# Designing a minibinder for a Clostridium DUF6465 family protein

## Sequences and site

Target, a DUF6465 family protein from Clostridium (possibly a single domain): MKSKICIQHDGKEVTSNQLLNMFREFWKQTGKKVKDVKNVNLYFVPSQNKCYWIASTFKGEEKGEFEV

Starting design, an 85-residue minibinder: DEEEEDDEDDIKFNIIVVFNGKAFYFNPDPDDDDDTVSITIRADGVTFRFELSPSDKEKIAEALKGAKSAEEFIAILIAALAALA

This is the structural model for those sequences.
């Protein structure tokens, strides 16, 4: 089983799994490996349709955002 | 056989939902066993839906015992779900 969070706002539905997968795909697009990442804070802002992220890697912290 | 082998990771995710001047913290765990209960919360045009294990449900019920108003009930529920998720 998996604990899921589903956020509905303004007719749009976003789940926790969608956010995780969007980050993984975004990270891979930068040419980086997901195994290098230890912790990720995802800050989802439904009113902006954006997710901001802070990733802790073995080489340090990185920050960014992606559209949701 | 492309990128899915690289998806074997131990990434610890924290999800923070920022809405209406508040932050709701969630810690999803994709490895939990099945036996969930779905809870839906609607607050100020945002709907949260949670799928909870029976033990998480009991923890949430305990946190809600202190609520004294409908608005306090919703705020406590969201905070408790964020702390458990």
């Amino acid at each position: 089983m998996k604990s899921k969070i589903c956020i509905q706002h303004d007719g749009k539905e976003v789940t926790s799994n969608q956010l995780l997968n969007m980050f993984r795909e975004f990270w891979k697009q930068t040419g980086k490996k997901v195994k290098d990442v230890k912790n990720v804070n995802l800050y989802f802002v439904p009113s902006q349709n954006k997710c901001y992220w802070i990733a802790s890697t073995f080489k340090g912290e990185e920050k960014g955002e992606f559209e949701v | 056989d492309e990128e899915e082998e690289d998806d074997e990771d131990d990434i610890k995710f924290n999800i923070i939902v920022v809405f209406n001047g508040k932050a709701f913290y969630f810690n999803p765990d994709p490895d939990d066993d099945d036996d969930t209960v779905s809870i839906t919360i609607r607050a100020d045009g945002v709907t949260f839906r949670f799928e909870l294990s029976p033990s998480d449900k009991e923890k949430i019920a305990e946190a809600l015992k202190g609520a004294k108003s409908a608005e306090e009930f919703i705020a406590i529920l969201i905070a408790a779900l964020a702390a458990l998720a």

The target site includes strand residues K4 to H9, E13 and K38 to V45, helical residues such as S16, L19, L20 and P46, and the loop from M1 to S3. All structures are computed, and every binding outcome is a prediction from a modeled interface, not a measurement.

Each step alters the incumbent, the best design so far, and is compared with it. Residues belong to the binder unless marked as the target's. The first incumbent is the starting design, which the model cannot place reliably on the target.

## The first strand and its surroundings

Step 1, I11L+N14S+T47L, ranks worse. It swaps leucine into the loop before the first strand, shortens a polar residue in that strand and makes a fourth-strand position hydrophobic. Neither design docks convincingly, so contacts offer no explanation.

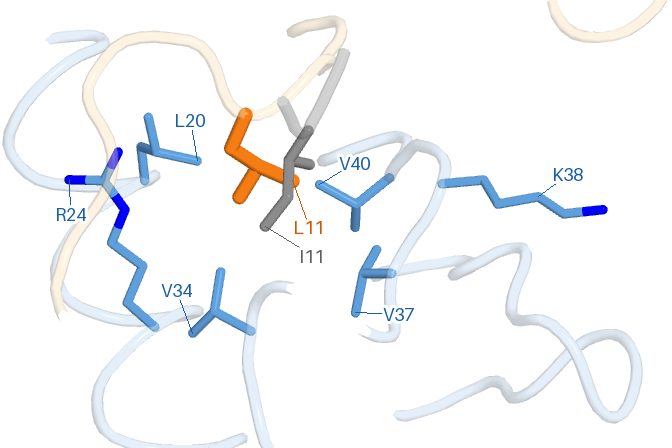
I11L near target L20, V34, V37 and V40, with the old side chain gray, the new one orange and target residues blue. Each close-up shows one of several predicted models, with close polar atoms joined by dashes; only those that persist from model to model count as bonds in the text.

In step 2, I11P+D31N+D35S has a negative predicted effect. Proline restricts the backbone at position 11, and two loop charges disappear. The placement stays uncertain.

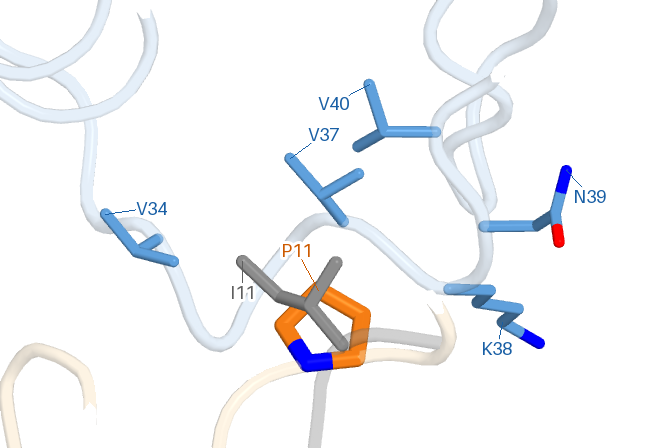
I11P beside target V34, V37 and V40.

Step 3, D10N+V18N+R49M, is predicted to impair binding. It removes charges from a loop and the fourth strand and puts an amide in the first strand. Again there is no dependable interface to interpret.

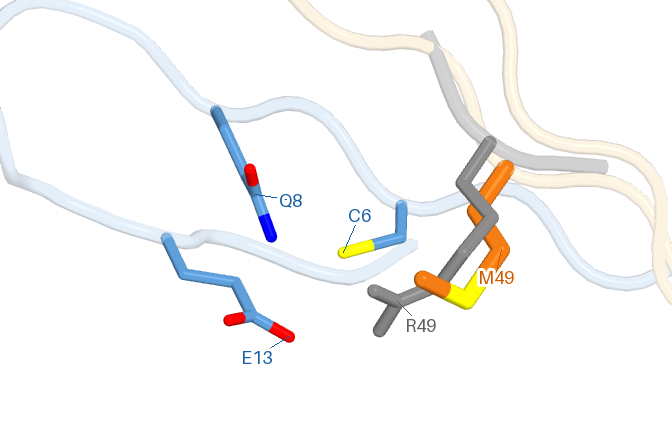
R49M with target C6, Q8 and E13.

I15E+I16M+E51T, step 4, ranks worse. Two first-strand isoleucines become an acid and a flexible methionine, while the fourth strand loses a charge. The complex remains ill-defined.

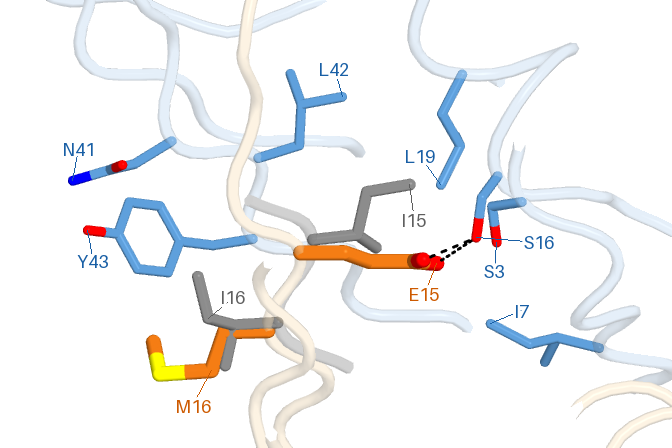
I15E and I16M among target S16, L19, L42 and Y43.

Step 5, K12Q+I15L, ranks better and becomes the incumbent. A credible pose now appears: Q12 forms a backbone hydrogen bond with target V40, and L15 rests against target S16, L19 and L42. Leucine branches farther from the backbone than isoleucine and may fit this largely nonpolar patch better, though either substitution could be responsible.

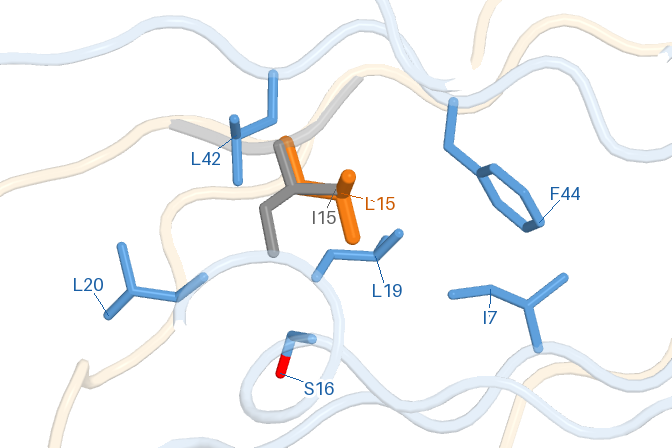
I15L facing target S16, L19 and L42.

## The loops and the fourth strand

For step 6, I11L+F48L+L52M, the predicted effect is negative. In the incumbent, I11 lies against target L20, F23 and V34, F48 covers target I7, and L52 grazes target K2 and S3. All three stay hydrophobic, yet the variant has no reliable pose.

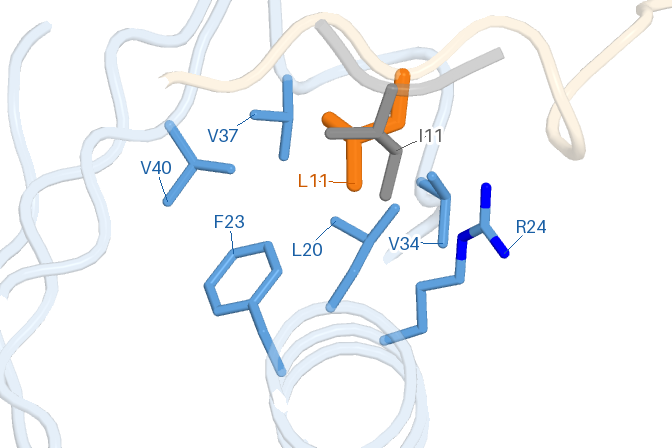
I11L near target L20, F23 and V34.

Step 7, P28V+F48L, ranks worse. P28 had contacted target S16, and its ring constrained the loop; now the docking is uncertain. F48L is shared with step 6, suggesting that leucine covers target I7 less well than phenylalanine, although it is never tried alone.

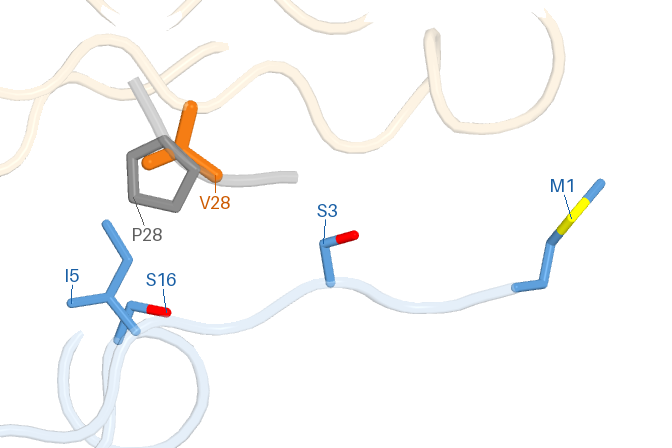
P28V with target S3, I5 and S16.

F19W+F50R+A85V is predicted to impair binding in step 8. The original residues meet target H9, I5 and M1, respectively, and the variant has no settled placement. A charge beside target I5 is a plausible cause, as is extra bulk at either other position.

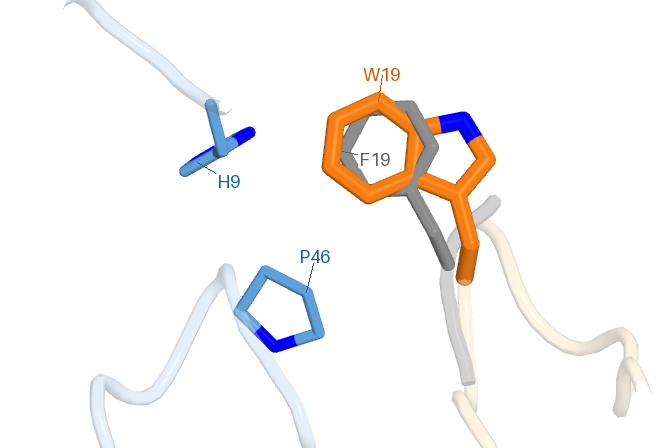
F19W beside target H9 and P46.

Step 9, I11L+V18I+D33L, is predicted to improve binding and is carried forward. L11 keeps isoleucine's contacts and also reaches target V37 and V40. I18 retains the backbone hydrogen bond to target F44 while adding contact with target V45, and L33 extends from target K2 to S3. Broader nonpolar packing probably helps. I11L also appeared in steps 1 and 6, a reminder that a combination's result is no verdict on each member.

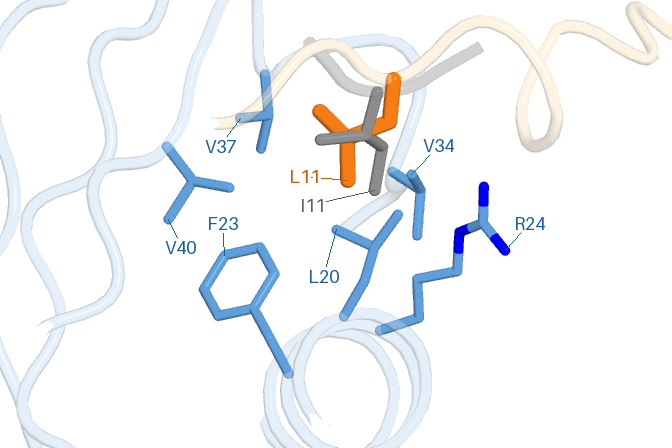
I11L among target L20, F23, V34, V37 and V40.

Step 10, L11R+D29A+A70E, ranks far worse, and the pose becomes unreliable. D29 had touched target K2 and bonded through its backbone to target S3, while A70 had no lasting target contact. Arginine in the hydrophobic surroundings of L11 is the likeliest problem.

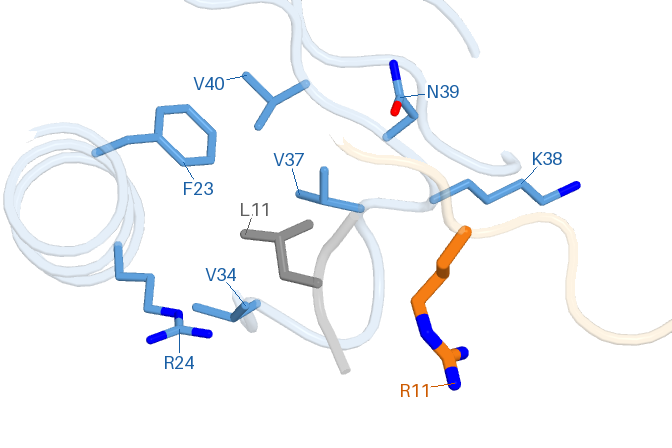
L11R, overlaid on the incumbent's pose, near target F23, V34, V37 and V40.

The predicted effect of step 11, P30L+F50Y+A82D, is negative. Y50 still meets target I5, but position 30 loses its light touch on target N17 and L20, as does position 82 on target M1. Although E8 gains contact with target R24, the D29 backbone bond to target S3 and the L33 contact with target K2 vanish. A looser hold on the target's N-terminus may explain the result.

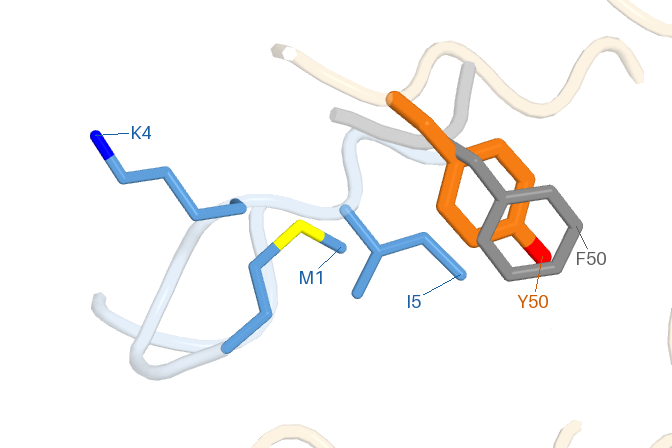
F50Y with target M1, K4 and I5.

## Side chains along the paired strands

Step 12, L15H+V17W+F50V, ranks far worse. It puts a polar ring in the L15 patch, a much larger side chain where V17 meets target I7 and P46, and a smaller one against target I5. No trustworthy pose survives, perhaps through both crowding and lost hydrophobic contact.

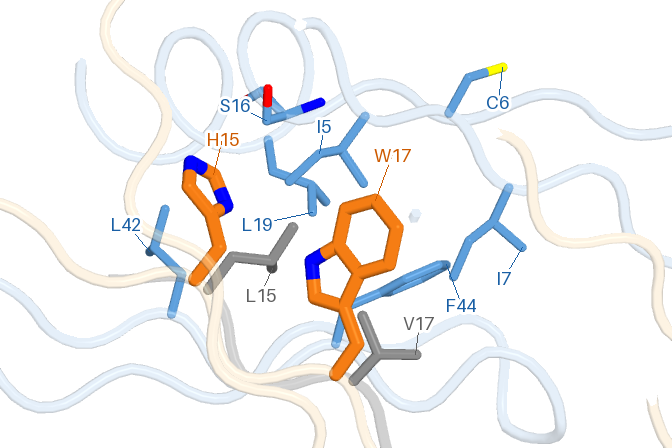
V17W and L15H near target I7, L19, L42 and F44.

With F19N+F48M+E51M, step 13 has a strongly negative predicted effect. The aromatic rings against target H9 and I7 are removed, along with an acid that lay against target K4 and paired with its backbone. The model can no longer place the binder with confidence. Losing ring packing and a likely charge attraction could both contribute.

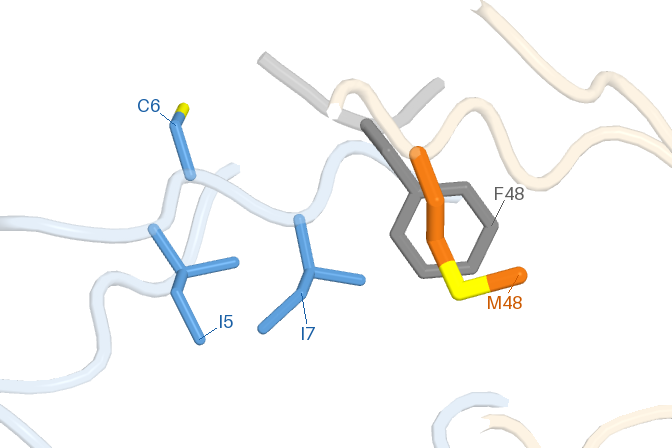
F48M beside target I5, C6 and I7.

Step 14, D7E+D31G+F50I, ranks better and replaces the incumbent. Position 7 has no persistent target contact either way. D31 only brushed target N17, whereas G31 hydrogen-bonds through its backbone to target K4, possibly helped by glycine's flexibility. I50 maintains packing with target I5, so a ring is not required there, and I60 newly reaches target M1.

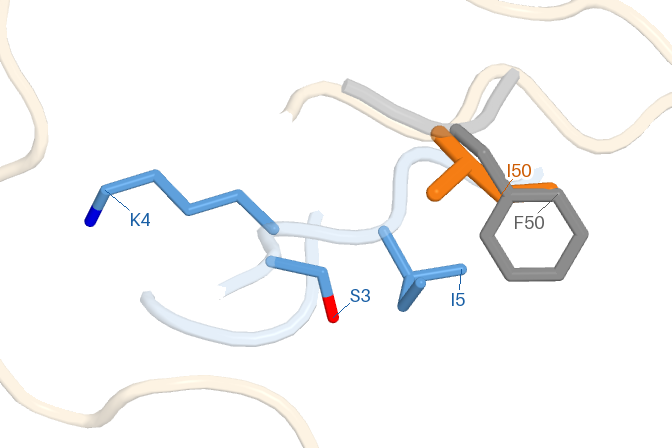
F50I with target S3, K4 and I5.

In step 15, F13V+D29A+L52M is predicted to improve binding greatly, and the variant takes over as incumbent. V13 keeps target L20 and V40 but gives up phenylalanine's contacts with target S16 and L42. A29 loses target K2 while preserving the backbone bond to target S3. M52 settles against target M1, where leucine only skimmed target M1 to S3.

Nearby, Q12 gains a backbone bond with target K38, N14 packs against target N41, and L11 trades target L20 and F23 for N39. The smaller valine may let the first strand lie closer to its partner, though no variant isolates it. D29A and L52M each appeared earlier in combinations that ranked lower.

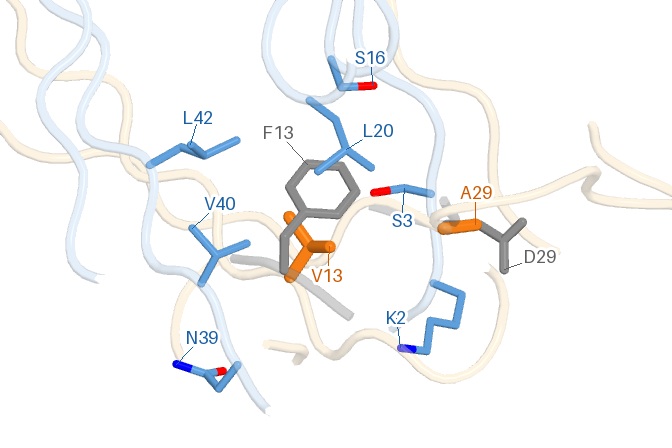
F13V and D29A with target S3, L20, V40 and L42.

Step 16, V17I+R42K+I74A, ranks far worse. I17 meets the same target residues as valine (I7, F44 and P46), and positions 42 and 74 stay off the interface. I18 shifts from target Y43 to V45, P28 leaves target I5, and R49 stops packing with target C6. These modest shifts do not clearly explain so large a drop; crowding at 17 or a weakened binder core at 74 is possible.

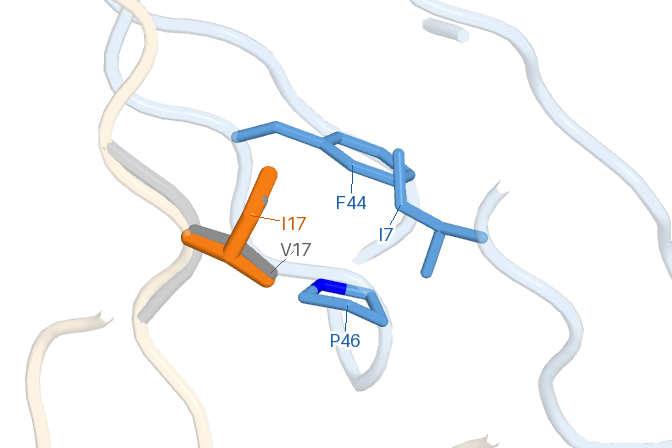
V17I against target I7, F44 and P46.

E2R+F26K+L84P, step 17, is predicted to impair binding severely, leaving the docking in doubt. E2 had no stable target contact, but F26 packed with target I5, and L84 held target M1 through both packing and a backbone bond. Lysine is a poor partner for isoleucine, and proline, lacking a backbone NH, may disturb the end of the binder's second helix.

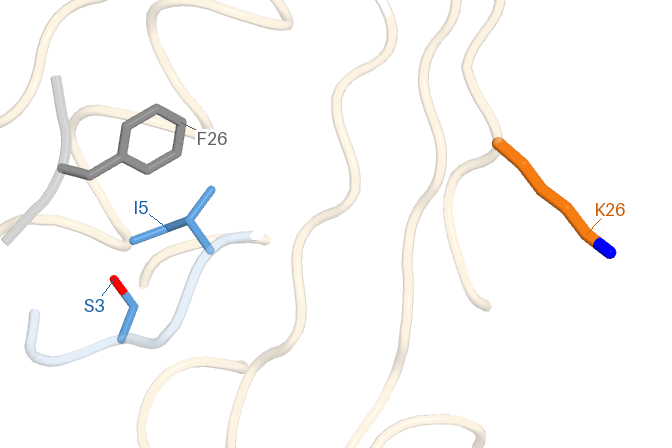
F26K, overlaid on the incumbent's pose, near target S3 and I5.

Step 18, L11V+L15K+R49K, has a strongly negative predicted effect and yields no dependable pose. It shortens the side chain against target V37, N39 and V40 and places a charge beside target L19 and L42. R49 had paired with target C6 and formed a salt bridge to target E13; lysine keeps the charge with less reach. The charge at 15 seems the most disruptive change.

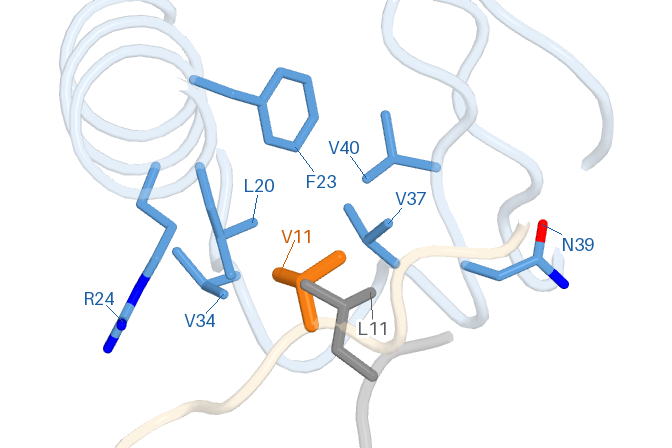
L11V near target V34, V37, N39 and V40.

Step 19, D10Q+L15S+F48W, ranks far worse, with the placement again uncertain. D10 had only marginal contact with target K38. Serine probably leaves the L15 patch underfilled, while tryptophan may be too large against target I7.

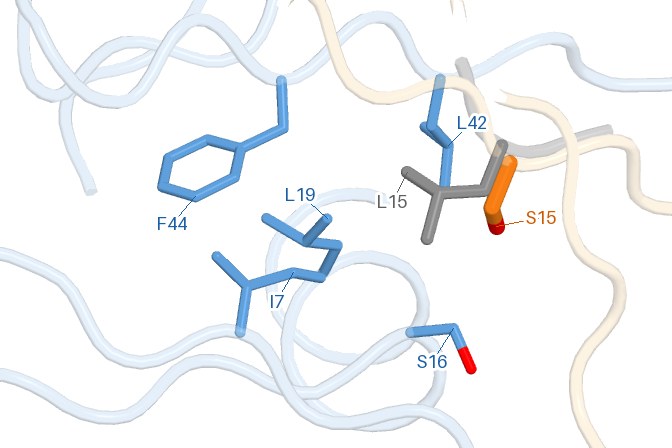
L15S facing target S16, L19 and L42.

## The complete interface

The best design is the step 15 variant, which ranks far better than the start and has a confidently predicted interface. It carries D7E+I11L+K12Q+F13V+I15L+V18I+D29A+D31G+D33L+F50I+L52M.

Final design: DEEEEDEEDDLQVNLIVIFNGKAFYFNPAPGDLDDTVSITIRADGVTFRIEMSPSDKEKIAEALKGAKSAEEFIAILIAALAALA

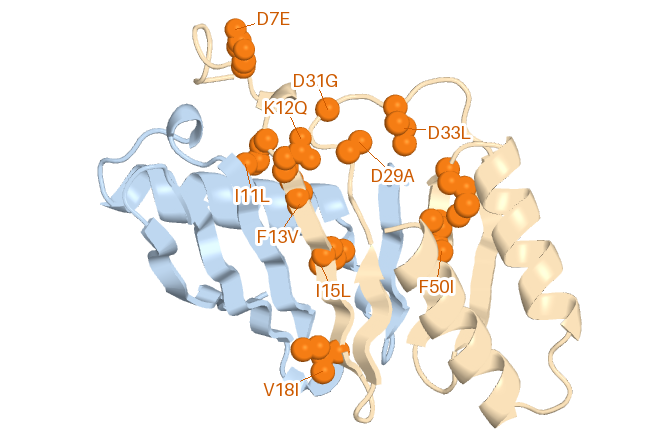
The final complex, with the target pale blue, the binder pale orange and side chains that differ from the start as orange spheres.

## What the target wants

The predictions favor a binder that pairs backbones with two target strands. Q12, N14, I16 and I18 run along target K38 to F44, with N14 also hydrogen-bonding to target N39 and N41. T47, R49 and E51 pair with target Q8, C6 and K4, and arginine at 49 adds the salt bridge to target E13.

The favored packing uses aliphatic side chains of modest size: leucine at 11 against target V37 and V40, valine at 13 against target L20, leucine at 15 against target L19 and L42, and valine at 17 against target I7 and F44. Phenylalanines at 19, 26 and 48 cover target H9, I5 and I7. Around the target's N-terminus, the best model has alanine at 29 and glycine at 31 making backbone bonds, leucine at 33, and M52, I60 and L84 gathered around target M1.

The predictions argue against polar or charged residues at 15, charges at 11, 26 or 50, larger side chains at 17, proline at 84, and replacing F48. Every step combines substitutions, so these preferences are inferences, best supported where they recur, as at 15 and 48.